# Reading an interface one substitution at a time: a minibinder on a YgjP-like metallopeptidase domain

Target, a YgjP-like metallopeptidase domain-containing protein from Actinomycetota: MRRSRRRTRTLTVFREGGRLVAVVPERISAREQNELIPPLVQRFLRREAKRGLPQAPDELNRRALELYRRYLRPLTGEDPPGFSVTWSSRQQHRWGSCSAWSGEIRLSARLQTMPSWVSDYVLLHELAHLHQPNHSAEFHRLLSGYPDRDRAKAYLLGYQHGAGMGESETPDAEDDYS
Starting binder, a 78-residue minibinder: MEQLVIYVGPTKLTEEEVIDVTENLLKHFSKQGIGVNIIMKLEMSKEKGDELEKIVKEKFKDYEGFKFKIYTEEDYNQ

Predicted starting complex, target first:
């Protein structure tokens, strides 16, 4: 089994929400970008026209794009920076994490058993970190459009309290909550 | 209008390379009525990234549907 590199040499082209999306692998030179992007996008368009095939990322990443467009894009005015989202069982101290420069977002697998409005909040929280690495006033403004924000925070605090997570430390979850 | 969103990086590109890649993509897809939105993560200072973003937007402002954004590492460390 060959170990897969994250964003290897493969340019990925797919359709999402009525738009074409091209993701250029890391460390591709400007010359390679000029030579590869146009023909690969054209090939995708030709295949799409012949087959009419829908193309979508996995469900978690599709949901992240949808949430961003609904709740964050109206406030940022821009499409999201590049990102990828995965479930992780290693997130024992956090509900999520974002390595904003690489775009890697990890969500605690424990969220999969919670109501969707809770996991959606955590995902939006991490997506906002693509723009704001700390919990500044601007970070909070970016999340202000999500109607279940306070409800989700309360749910997570209740879950943490019932599970004994961080109870002996500062109990305020707003700033450590990811 | 159909939109093509292109995510580039993180990577290191010079100002000249960014302009060249952007121009090439615009020339290819503008002829087809496709609006091009380019989102780059570039290894440079925030000051340089902001300046370059303005230069690129002004240089190619006449391309319909064109959008352009540069993110730098400082955007994530501050």
């Amino acid at each position: 089994m060959r170990r897969s590199r994250r964003r290897t040499r493969t340019l990925t082209v797919f359709r999402e929400g009525g738009r074409l999306v091209a993701v250029v692998p890391e460390r591709i030179s400007a010359r390679e970008q000029n030579e590869l992007i146009p023909p690969l996008v054209q090939r995708f368009l030709r295949r799409e026209a012949k087959r009419g095939l829908p193309q979508a990322p996995d469900e978690l990443n599709r949901r992240a794009l949808e949430l961003y467009r609904r709740y964050l894009r109206p406030l940022t005015g821009e499409d999201p920076p590049g990102f990828s989202v995965t479930w992780s069982s290693r997130q024992q101290h956090r509900w999520g994490s974002c390595s904003a420069w690489s775009g890697e977002i990890r969500l605690s697998a424990r969220l999969q058993t919670m109501p969707s409005w809770v996991s959606d909040y955590v995902l939006l929280h991490e997506l906002a970190h693509l723009h704001q690495p700390n919990h500044s006033a601007e970070f909070h403004r970016l999340l202000s459009g999500y109607p279940d924000r306070d409800r989700a925070k309360a749910y997570l605090l209740g879950y943490q309290h019932g599970a004994g997570m961080g109870e002996s430390e500062t109990p305020d979850a707003e700033d450590d909550y990811s | 209008m159909e939109q093509l969103v292109i995510y580039v990086g993180p990577t290191k590109l010079t100002e000249e390379e960014v302009i060249d890649v952007t121009e090439n993509l615009l020339k290819h897809f503008s002829k087809q009525g496709i609006g091009v939105n380019i989102i780059m993560k570039l290894e440079m200072s925030k000051e340089k990234g902001d300046e370059l973003e303005k230069i690129v937007k002004e240089k190619f402002k006449d391309y319909e549907g064109f959008k352009f954004k540069i993110y730098t590492e400082e955007d994530y460390n501050q």

Structures and outcomes alike are computed here, not measured: they come from a model's own estimate of how well the two chains fit together.

## The site

The binder's first strand runs along the target strand holding L20, A22 and V24, and Q3, V5 and Y7 pair with it through backbone hydrogen bonds. Beside them, L4 packs on the target's L20 and V41, I6 on A22 and I37, and E2 forms a salt bridge with R15. Binder helix 1 covers target helix residues from A30 to V41. Binder strands 2 and 3 face the target loops around E78–G82 and A100–S102, where K41 hydrogen-bonds to the backbone of G82, A100 and W101.

Each mutant below is compared with the template, the best design so far. A mutant predicted to be better becomes the new template; otherwise its substitutions are dropped.

## L4->H, Y71->E, E73->D

What happens when L4 in strand 1 becomes histidine, while Y71 in strand 3 becomes glutamate and E73 in the next loop becomes aspartate?

Result: the mutant is predicted to be strongly deleterious, and the template stays. L4 had packed on the target's L20 and V41, Y71 had hydrogen-bonded to E78, and E73 had packed on W101. The mutant has no reliable modelled pose, so its contacts are unknown. One likely factor is polar histidine replacing a greasy side chain, though the three changes are not separated.

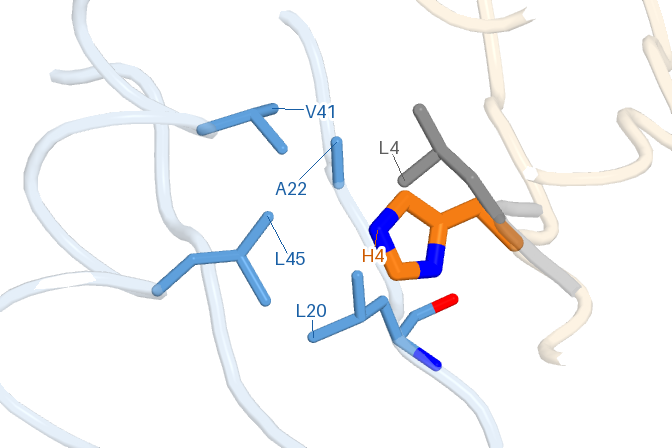
L4->H laid onto the template's pose, with the target's L20, A22, V41 and L45 (old side chain gray, new one orange, target residues blue). In every panel, a dashed line is a polar contact in that particular model; the text counts only contacts that most of the models share.

## H28->Y, T72->P

Can a tyrosine replace H28 on helix 1, with proline replacing T72 in the loop after strand 3?

Result: yes, this pair is predicted to be beneficial, and both substitutions enter the template. H28 packed on the target's P38; Y28 packs on P38 and Q42. Position 72 had only a marginal contact with W101 and now has none. Tyrosine's larger aromatic ring probably offers more packing surface, but the pose also shifts, so the gain cannot be assigned to one change.

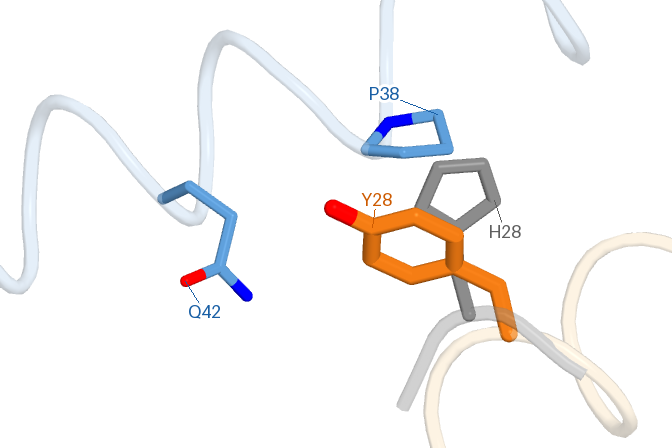
H28->Y beside the target's P38 and Q42.

## L4->M, L13->F

Does strand 1 accept methionine at L4 if L13, in the loop before helix 1, becomes phenylalanine?

Result: the combination is predicted to be harmful, and the template is kept. M4 still packs on the target's L20 and V41, and F13 gains packing on S29 and A30. Elsewhere, I6 loses I37 and L25 loses P38. Phenylalanine's bulk may disturb these neighbors, but the contacts do not settle which substitution is responsible.

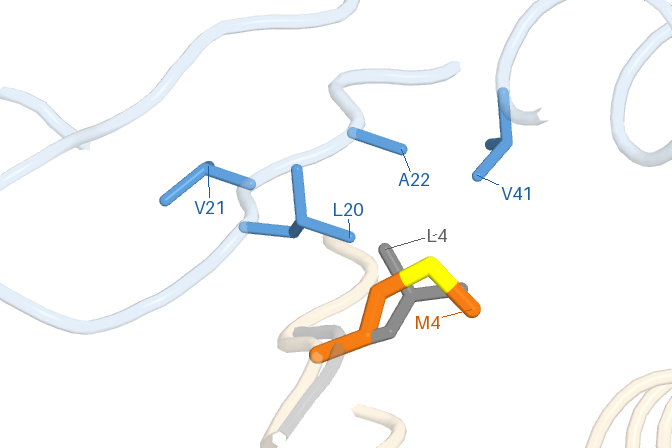
L4->M with the target's L20, V21, A22 and V41.

## M40->R, Y71->G

What if M40 in strand 2 becomes arginine and Y71 in strand 3 is cut back to glycine?

Result: a large gain; the mutant is predicted to be highly beneficial and becomes the template. M40 had no steady contact, whereas R40 hydrogen-bonds to the target's Q33. Y71 had already lost its steady contacts in this template, so G71 gives up none. G9 and P10 also gain backbone hydrogen bonds, to V24 and R27. Arginine's polar, charged end plausibly suits the polar Q33, although the pair was not tested apart.

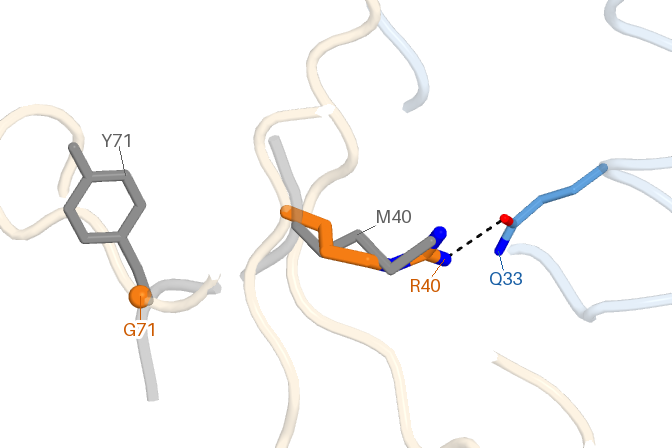
M40->R and Y71->G, the old binder laid onto the new pose, with the target's Q33.

## E2->A, L4->F

At the start of the binder, can E2 shrink to alanine while L4 grows to phenylalanine?

Result: this mutant is predicted to be strongly harmful, so the template is unchanged. E2 had formed a salt bridge with the target's R15 and packed on L20, while L4 packed on L20 and V41. No trustworthy pose is modelled for the mutant. Alanine has no charge to offer R15, a probable part of the loss, but F4 may contribute too.

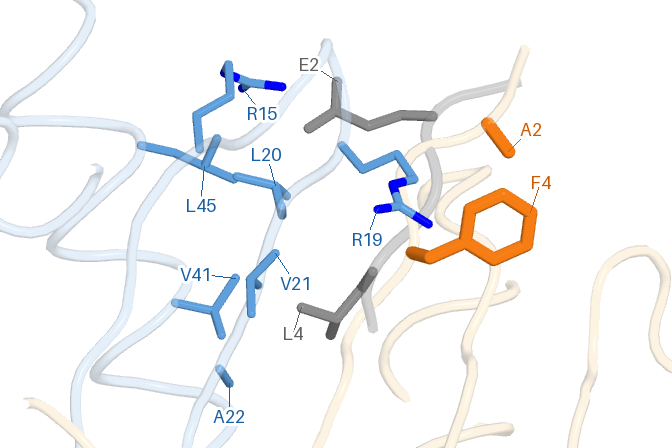
E2->A and L4->F laid onto the template's pose, with the target's R15, R19, L20, V21, A22, V41 and L45.

## E2->F, L4->V, P10->N

Would a large aromatic serve better at E2, alongside valine at L4 and asparagine at P10, in the loop after strand 1?

Result: these three together are predicted to be strongly deleterious, and none is carried forward. F2 packs on the target's R15, L20 and P57, but the salt bridge is gone. V4 keeps only marginal contact with L20 and V41, and N10 loses its backbone hydrogen bond with R27. The pose shifts as well. Losing the charge pair and shortening L4 both plausibly hurt.

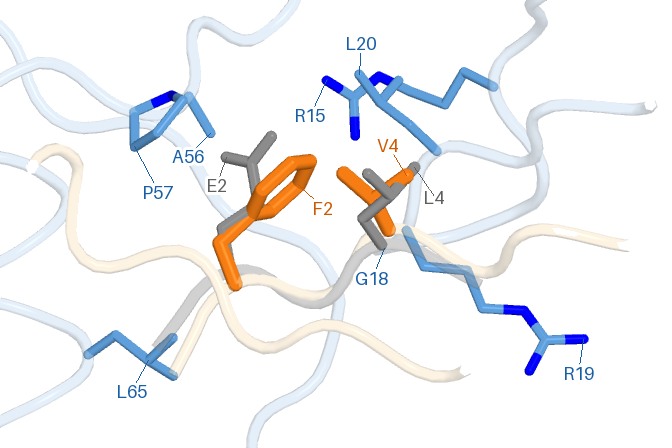
E2->F and L4->V, the old binder laid onto the new pose, with the target's R15, G18, R19, L20, A56, P57 and L65.

## I6->L, G9->I

Is leucine a fair swap for I6 in strand 1, with isoleucine replacing G9 just after it?

Result: no, the mutant is predicted to be deleterious, and the template stands. I6 packed on the target's A22 and I37; L6 only grazes them. I9 keeps the backbone hydrogen bond with V24, while P10 loses its own with R27. Leucine is equally greasy but differently branched, so shape may matter at position 6, with I9 a possible contributor.

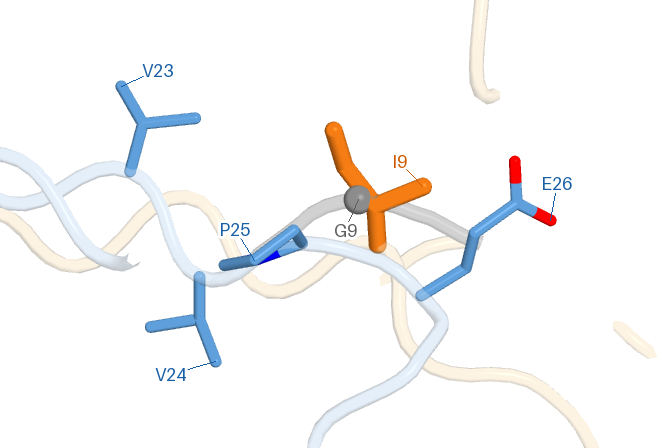
G9->I with the target's V23, V24, P25 and E26.

## V21->L, Q32->N

How does helix 1 respond to leucine at V21 and asparagine at Q32?

Result: the pair is predicted to be harmful, leaving the template in place. L21 trades packing on the target's A30 for N34 while keeping Q33. N32 loses the hydrogen bond that Q32 made to Q42, probably because its side chain is shorter. Y28 also loses its packing on Q42. The two effects remain entangled.

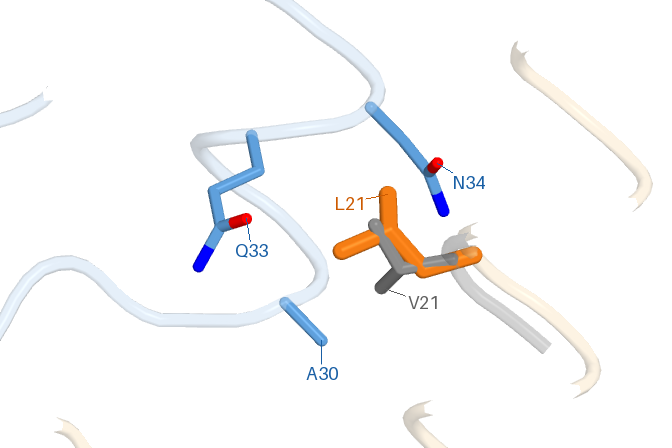
V21->L with the target's A30, Q33 and N34.

## P10->L, T11->V, R40->V

Can three positions turn greasy at once: P10 and T11 in the loop after strand 1, and R40 in strand 2?

Result: the triple mutant is predicted to be strongly deleterious, and the template is retained. P10 had contacted the target's E26 and R27, T11 had packed on R27, and R40 had hydrogen-bonded to Q33. The mutant's pose is too uncertain to read. Valine cannot replace R40's side-chain hydrogen bond, one likely cost among several.

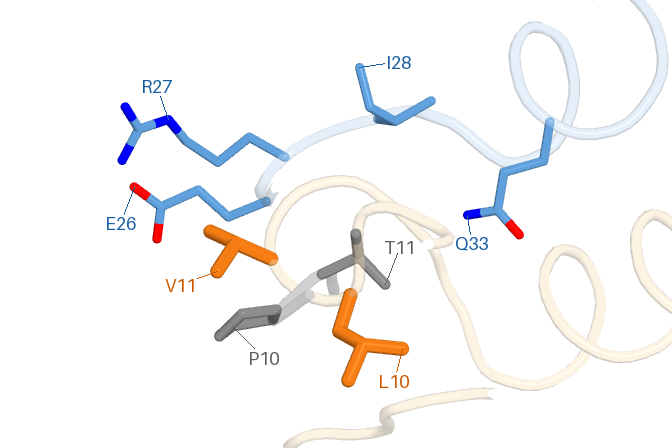
P10->L and T11->V laid onto the template's pose, with the target's E26, R27, I28 and Q33.

## I6->E, L13->R

What do two charged residues do here, glutamate at I6 in strand 1 and arginine at L13 in the nearby loop?

Result: together they are predicted to be strongly harmful, and the template persists. E6 gives up packing on the target's A22 and I37 for V24 and a hydrogen bond to Q33. R13 still packs on A30 and adds hydrogen bonds to Q33 and the backbone of I28. Yet the pose shifts, and Y7 and G9 lose backbone hydrogen bonds with V24. A charge placed in a greasy spot is a plausible cause.

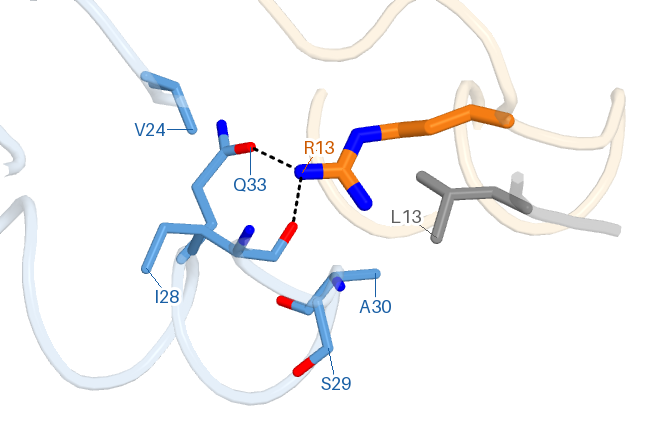
L13->R with the target's V24, I28, S29, A30 and Q33.

## G9->H, K48->E

Does G9 tolerate a histidine, with K48 on helix 2 reversed in charge to glutamate?

Result: the mutant is predicted to be neutral, so the template is not replaced. H9 keeps the backbone hydrogen bond with the target's V24 and adds packing on V24, P25 and E26, while P10 loses E26. Position 48 has no steady contact before or after, consistent with its charge mattering little.

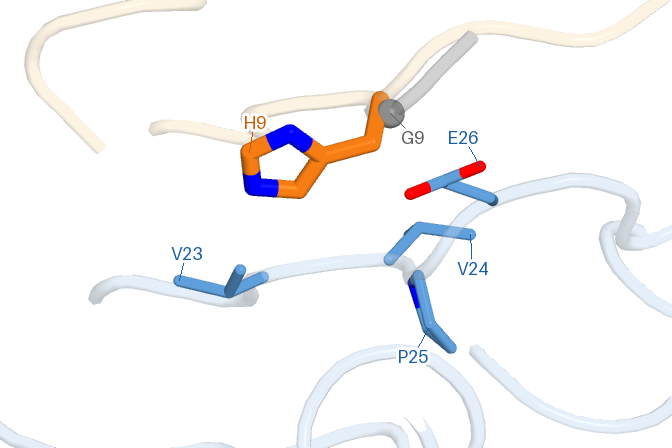
G9->H with the target's V23, V24, P25 and E26.

## V8->R, L13->I

Can V8, at the end of strand 1, become arginine while L13 becomes isoleucine?

Result: this pair is predicted to be harmless but no improvement, and the template remains. R8 keeps packing on the target's V24 and reaches E26, whose opposite charge may suit it. I13 still packs on A30. Small losses at I6 and P10 accompany these changes.

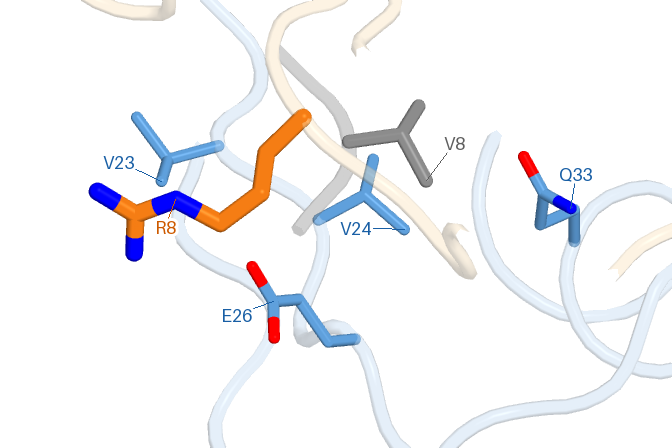
V8->R with the target's V23, V24, E26 and Q33.

## E2->L, F29->W

What if E2 becomes leucine and F29 on helix 1 becomes tryptophan?

Result: a large loss is predicted; the mutant is strongly deleterious and the template holds. L2 still packs on the target's L20 but loses the salt bridge with R15. W29 keeps P38 and V41, gains Q42 and loses I37. The missing charge pair is the clearer deficit, though tryptophan's size may also count.

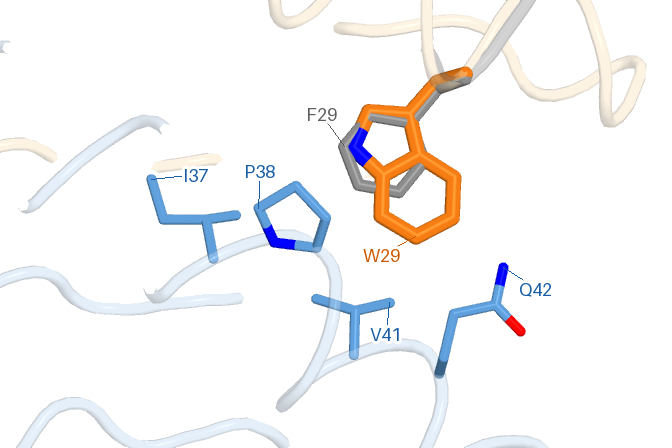
F29->W, the old binder laid onto the new pose, with the target's I37, P38, V41 and Q42.

## E2->S, Y28->L, F29->N

Can E2 become serine while helix 1 takes leucine at Y28 and asparagine at F29?

Result: the trio is predicted to be strongly harmful, and the template is kept. S2 barely meets the target's R15. L28 packs on V41 and Q42 instead of P38 and Q42, while N29 loses all of F29's packing on I37, P38 and V41. Polar asparagine is a poor match for that greasy patch, probably adding to the lost salt bridge.

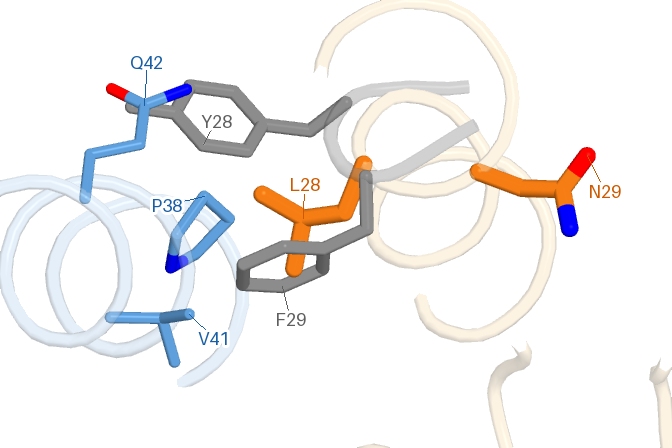
Y28->L and F29->N, the old binder laid onto the new pose, with the target's P38, V41 and Q42.

## Y28->K, V36->L

Does Y28 have to be aromatic, or will lysine do, with leucine at V36 in strand 2?

Result: the pair is predicted to be neutral, and the template does not change. K28 still packs on the target's P38 and exchanges Q42 for a hydrogen bond to the backbone of N34, a trade that may balance out. Position 36 has no steady contact either way.

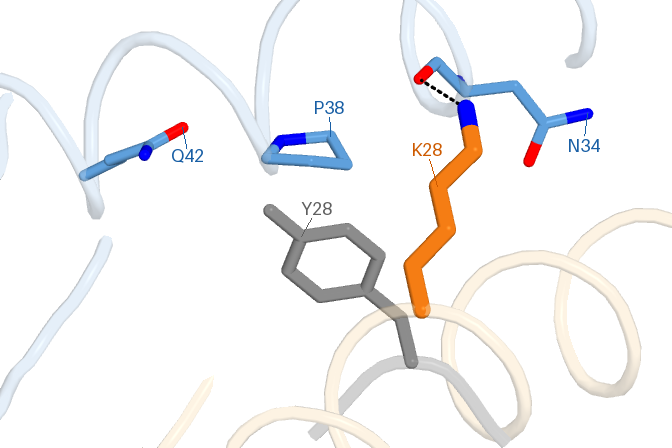
Y28->K with the target's N34, P38 and Q42.

## G71->Y, P72->V, E73->K

What if strand 3 regains its tyrosine at position 71, followed by valine at 72 and lysine at 73?

Result: the triple mutant is predicted to be beneficial and becomes the template. G71 had no steady contact; Y71 hydrogen-bonds to the target's E78 and packs on P81. K73 packs on W101, which E73 did not steadily touch, while V72 only brushes it. Tyrosine can combine packing with a polar contact, a likely advantage, but the three contributions are not separated.

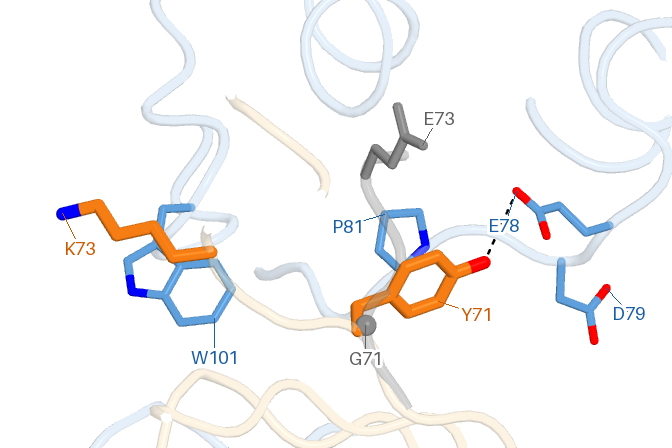
G71->Y and E73->K, the old binder laid onto the new pose, with the target's E78, D79, P81 and W101.

## G9->H, Y28->E

How does histidine at G9 fare when Y28 becomes glutamate?

Result: this mutant is predicted to be deleterious, and the template survives. H9 gains many contacts, including packing on the target's F83 and hydrogen bonds to the backbone of F83 and S102. E28 keeps P38 but loses Q42. Glutamate lacks tyrosine's aromatic surface, which may explain part of the loss; H9's extra contacts evidently do not compensate.

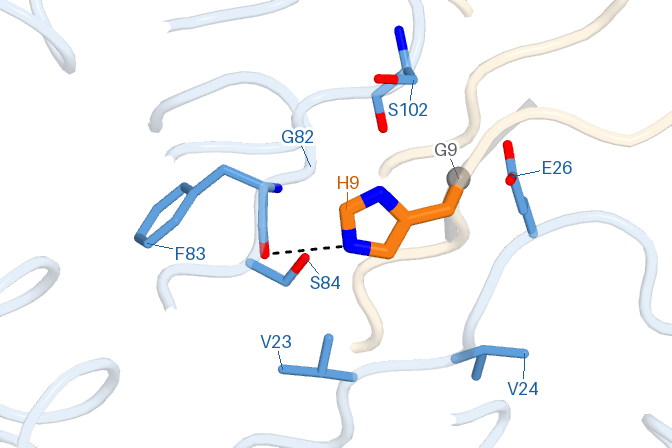
G9->H with the target's V23, V24, E26, G82, F83, S84 and S102.

## Y7->F, K41->R

Can Y7 in strand 1 lose its hydroxyl while K41 in strand 2 becomes arginine?

Result: the pair is predicted to be harmful, and the template is unchanged. F7 keeps both backbone hydrogen bonds but swaps packing on the target's V23 and P81 for L65. R41 keeps every contact K41 made and adds packing on P81 and G82. The contacts do not clearly explain the loss.

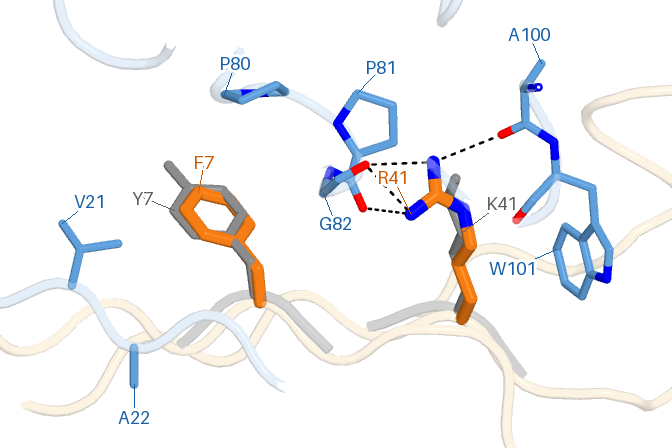
Y7->F and K41->R with the target's V21, A22, P80, P81, G82, A100 and W101.

## The final design

The overall best is the template that emerged from G71->Y, P72->V and E73->K. It is predicted to be far better than the starting binder, from which it differs by H28->Y, M40->R, T72->V and E73->K.

Final binder: MEQLVIYVGPTKLTEEEVIDVTENLLKYFSKQGIGVNIIRKLEMSKEKGDELEKIVKEKFKDYEGFKFKIYVKEDYNQ

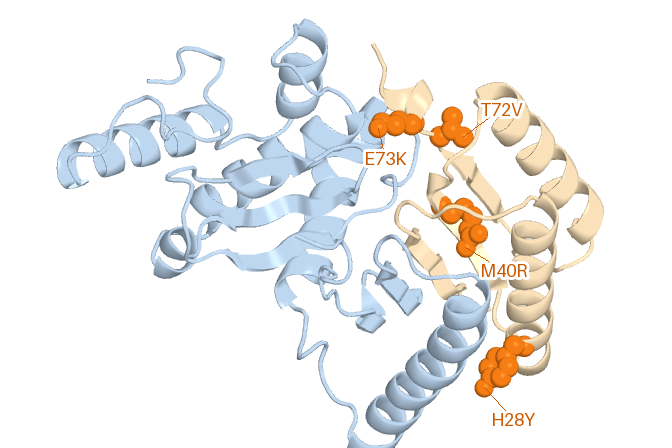
The whole final complex, target pale blue and binder pale orange, with the side chains that differ from the start as orange spheres.

## What this target wants from a binder

The predictions favor a first strand that pairs with the target's L20–V24 strand and keeps its greasy side chains. At position 4, leucine outlasts histidine, methionine, phenylalanine and valine; at position 6, isoleucine outlasts leucine and glutamate. All were tested with partners, so the preference is consistent but not isolated. Position 2 favors glutamate facing R15: alanine, phenylalanine, leucine and serine all lose the salt bridge in strongly harmful combinations.

On helix 1, keep phenylalanine at 29 against I37, P38 and V41. Position 28 is more forgiving: tyrosine appears in a beneficial pair and lysine in a neutral one, while leucine and glutamate occur only in harmful sets. Arginine at 40, facing Q33, and lysine at 41, facing the G82 and A100–W101 backbone, are worth retaining. Tyrosine at 71 suits E78 and P81, and lysine at 73 suits W101, though their separate values are unknown.

Avoid charge at position 6, loss of charge at position 2, and several simultaneous changes in the P10–T11 loop. Positions 8, 36 and 48 look tolerant in the single substitution tried at each. Above all, added contacts do not guarantee a better prediction.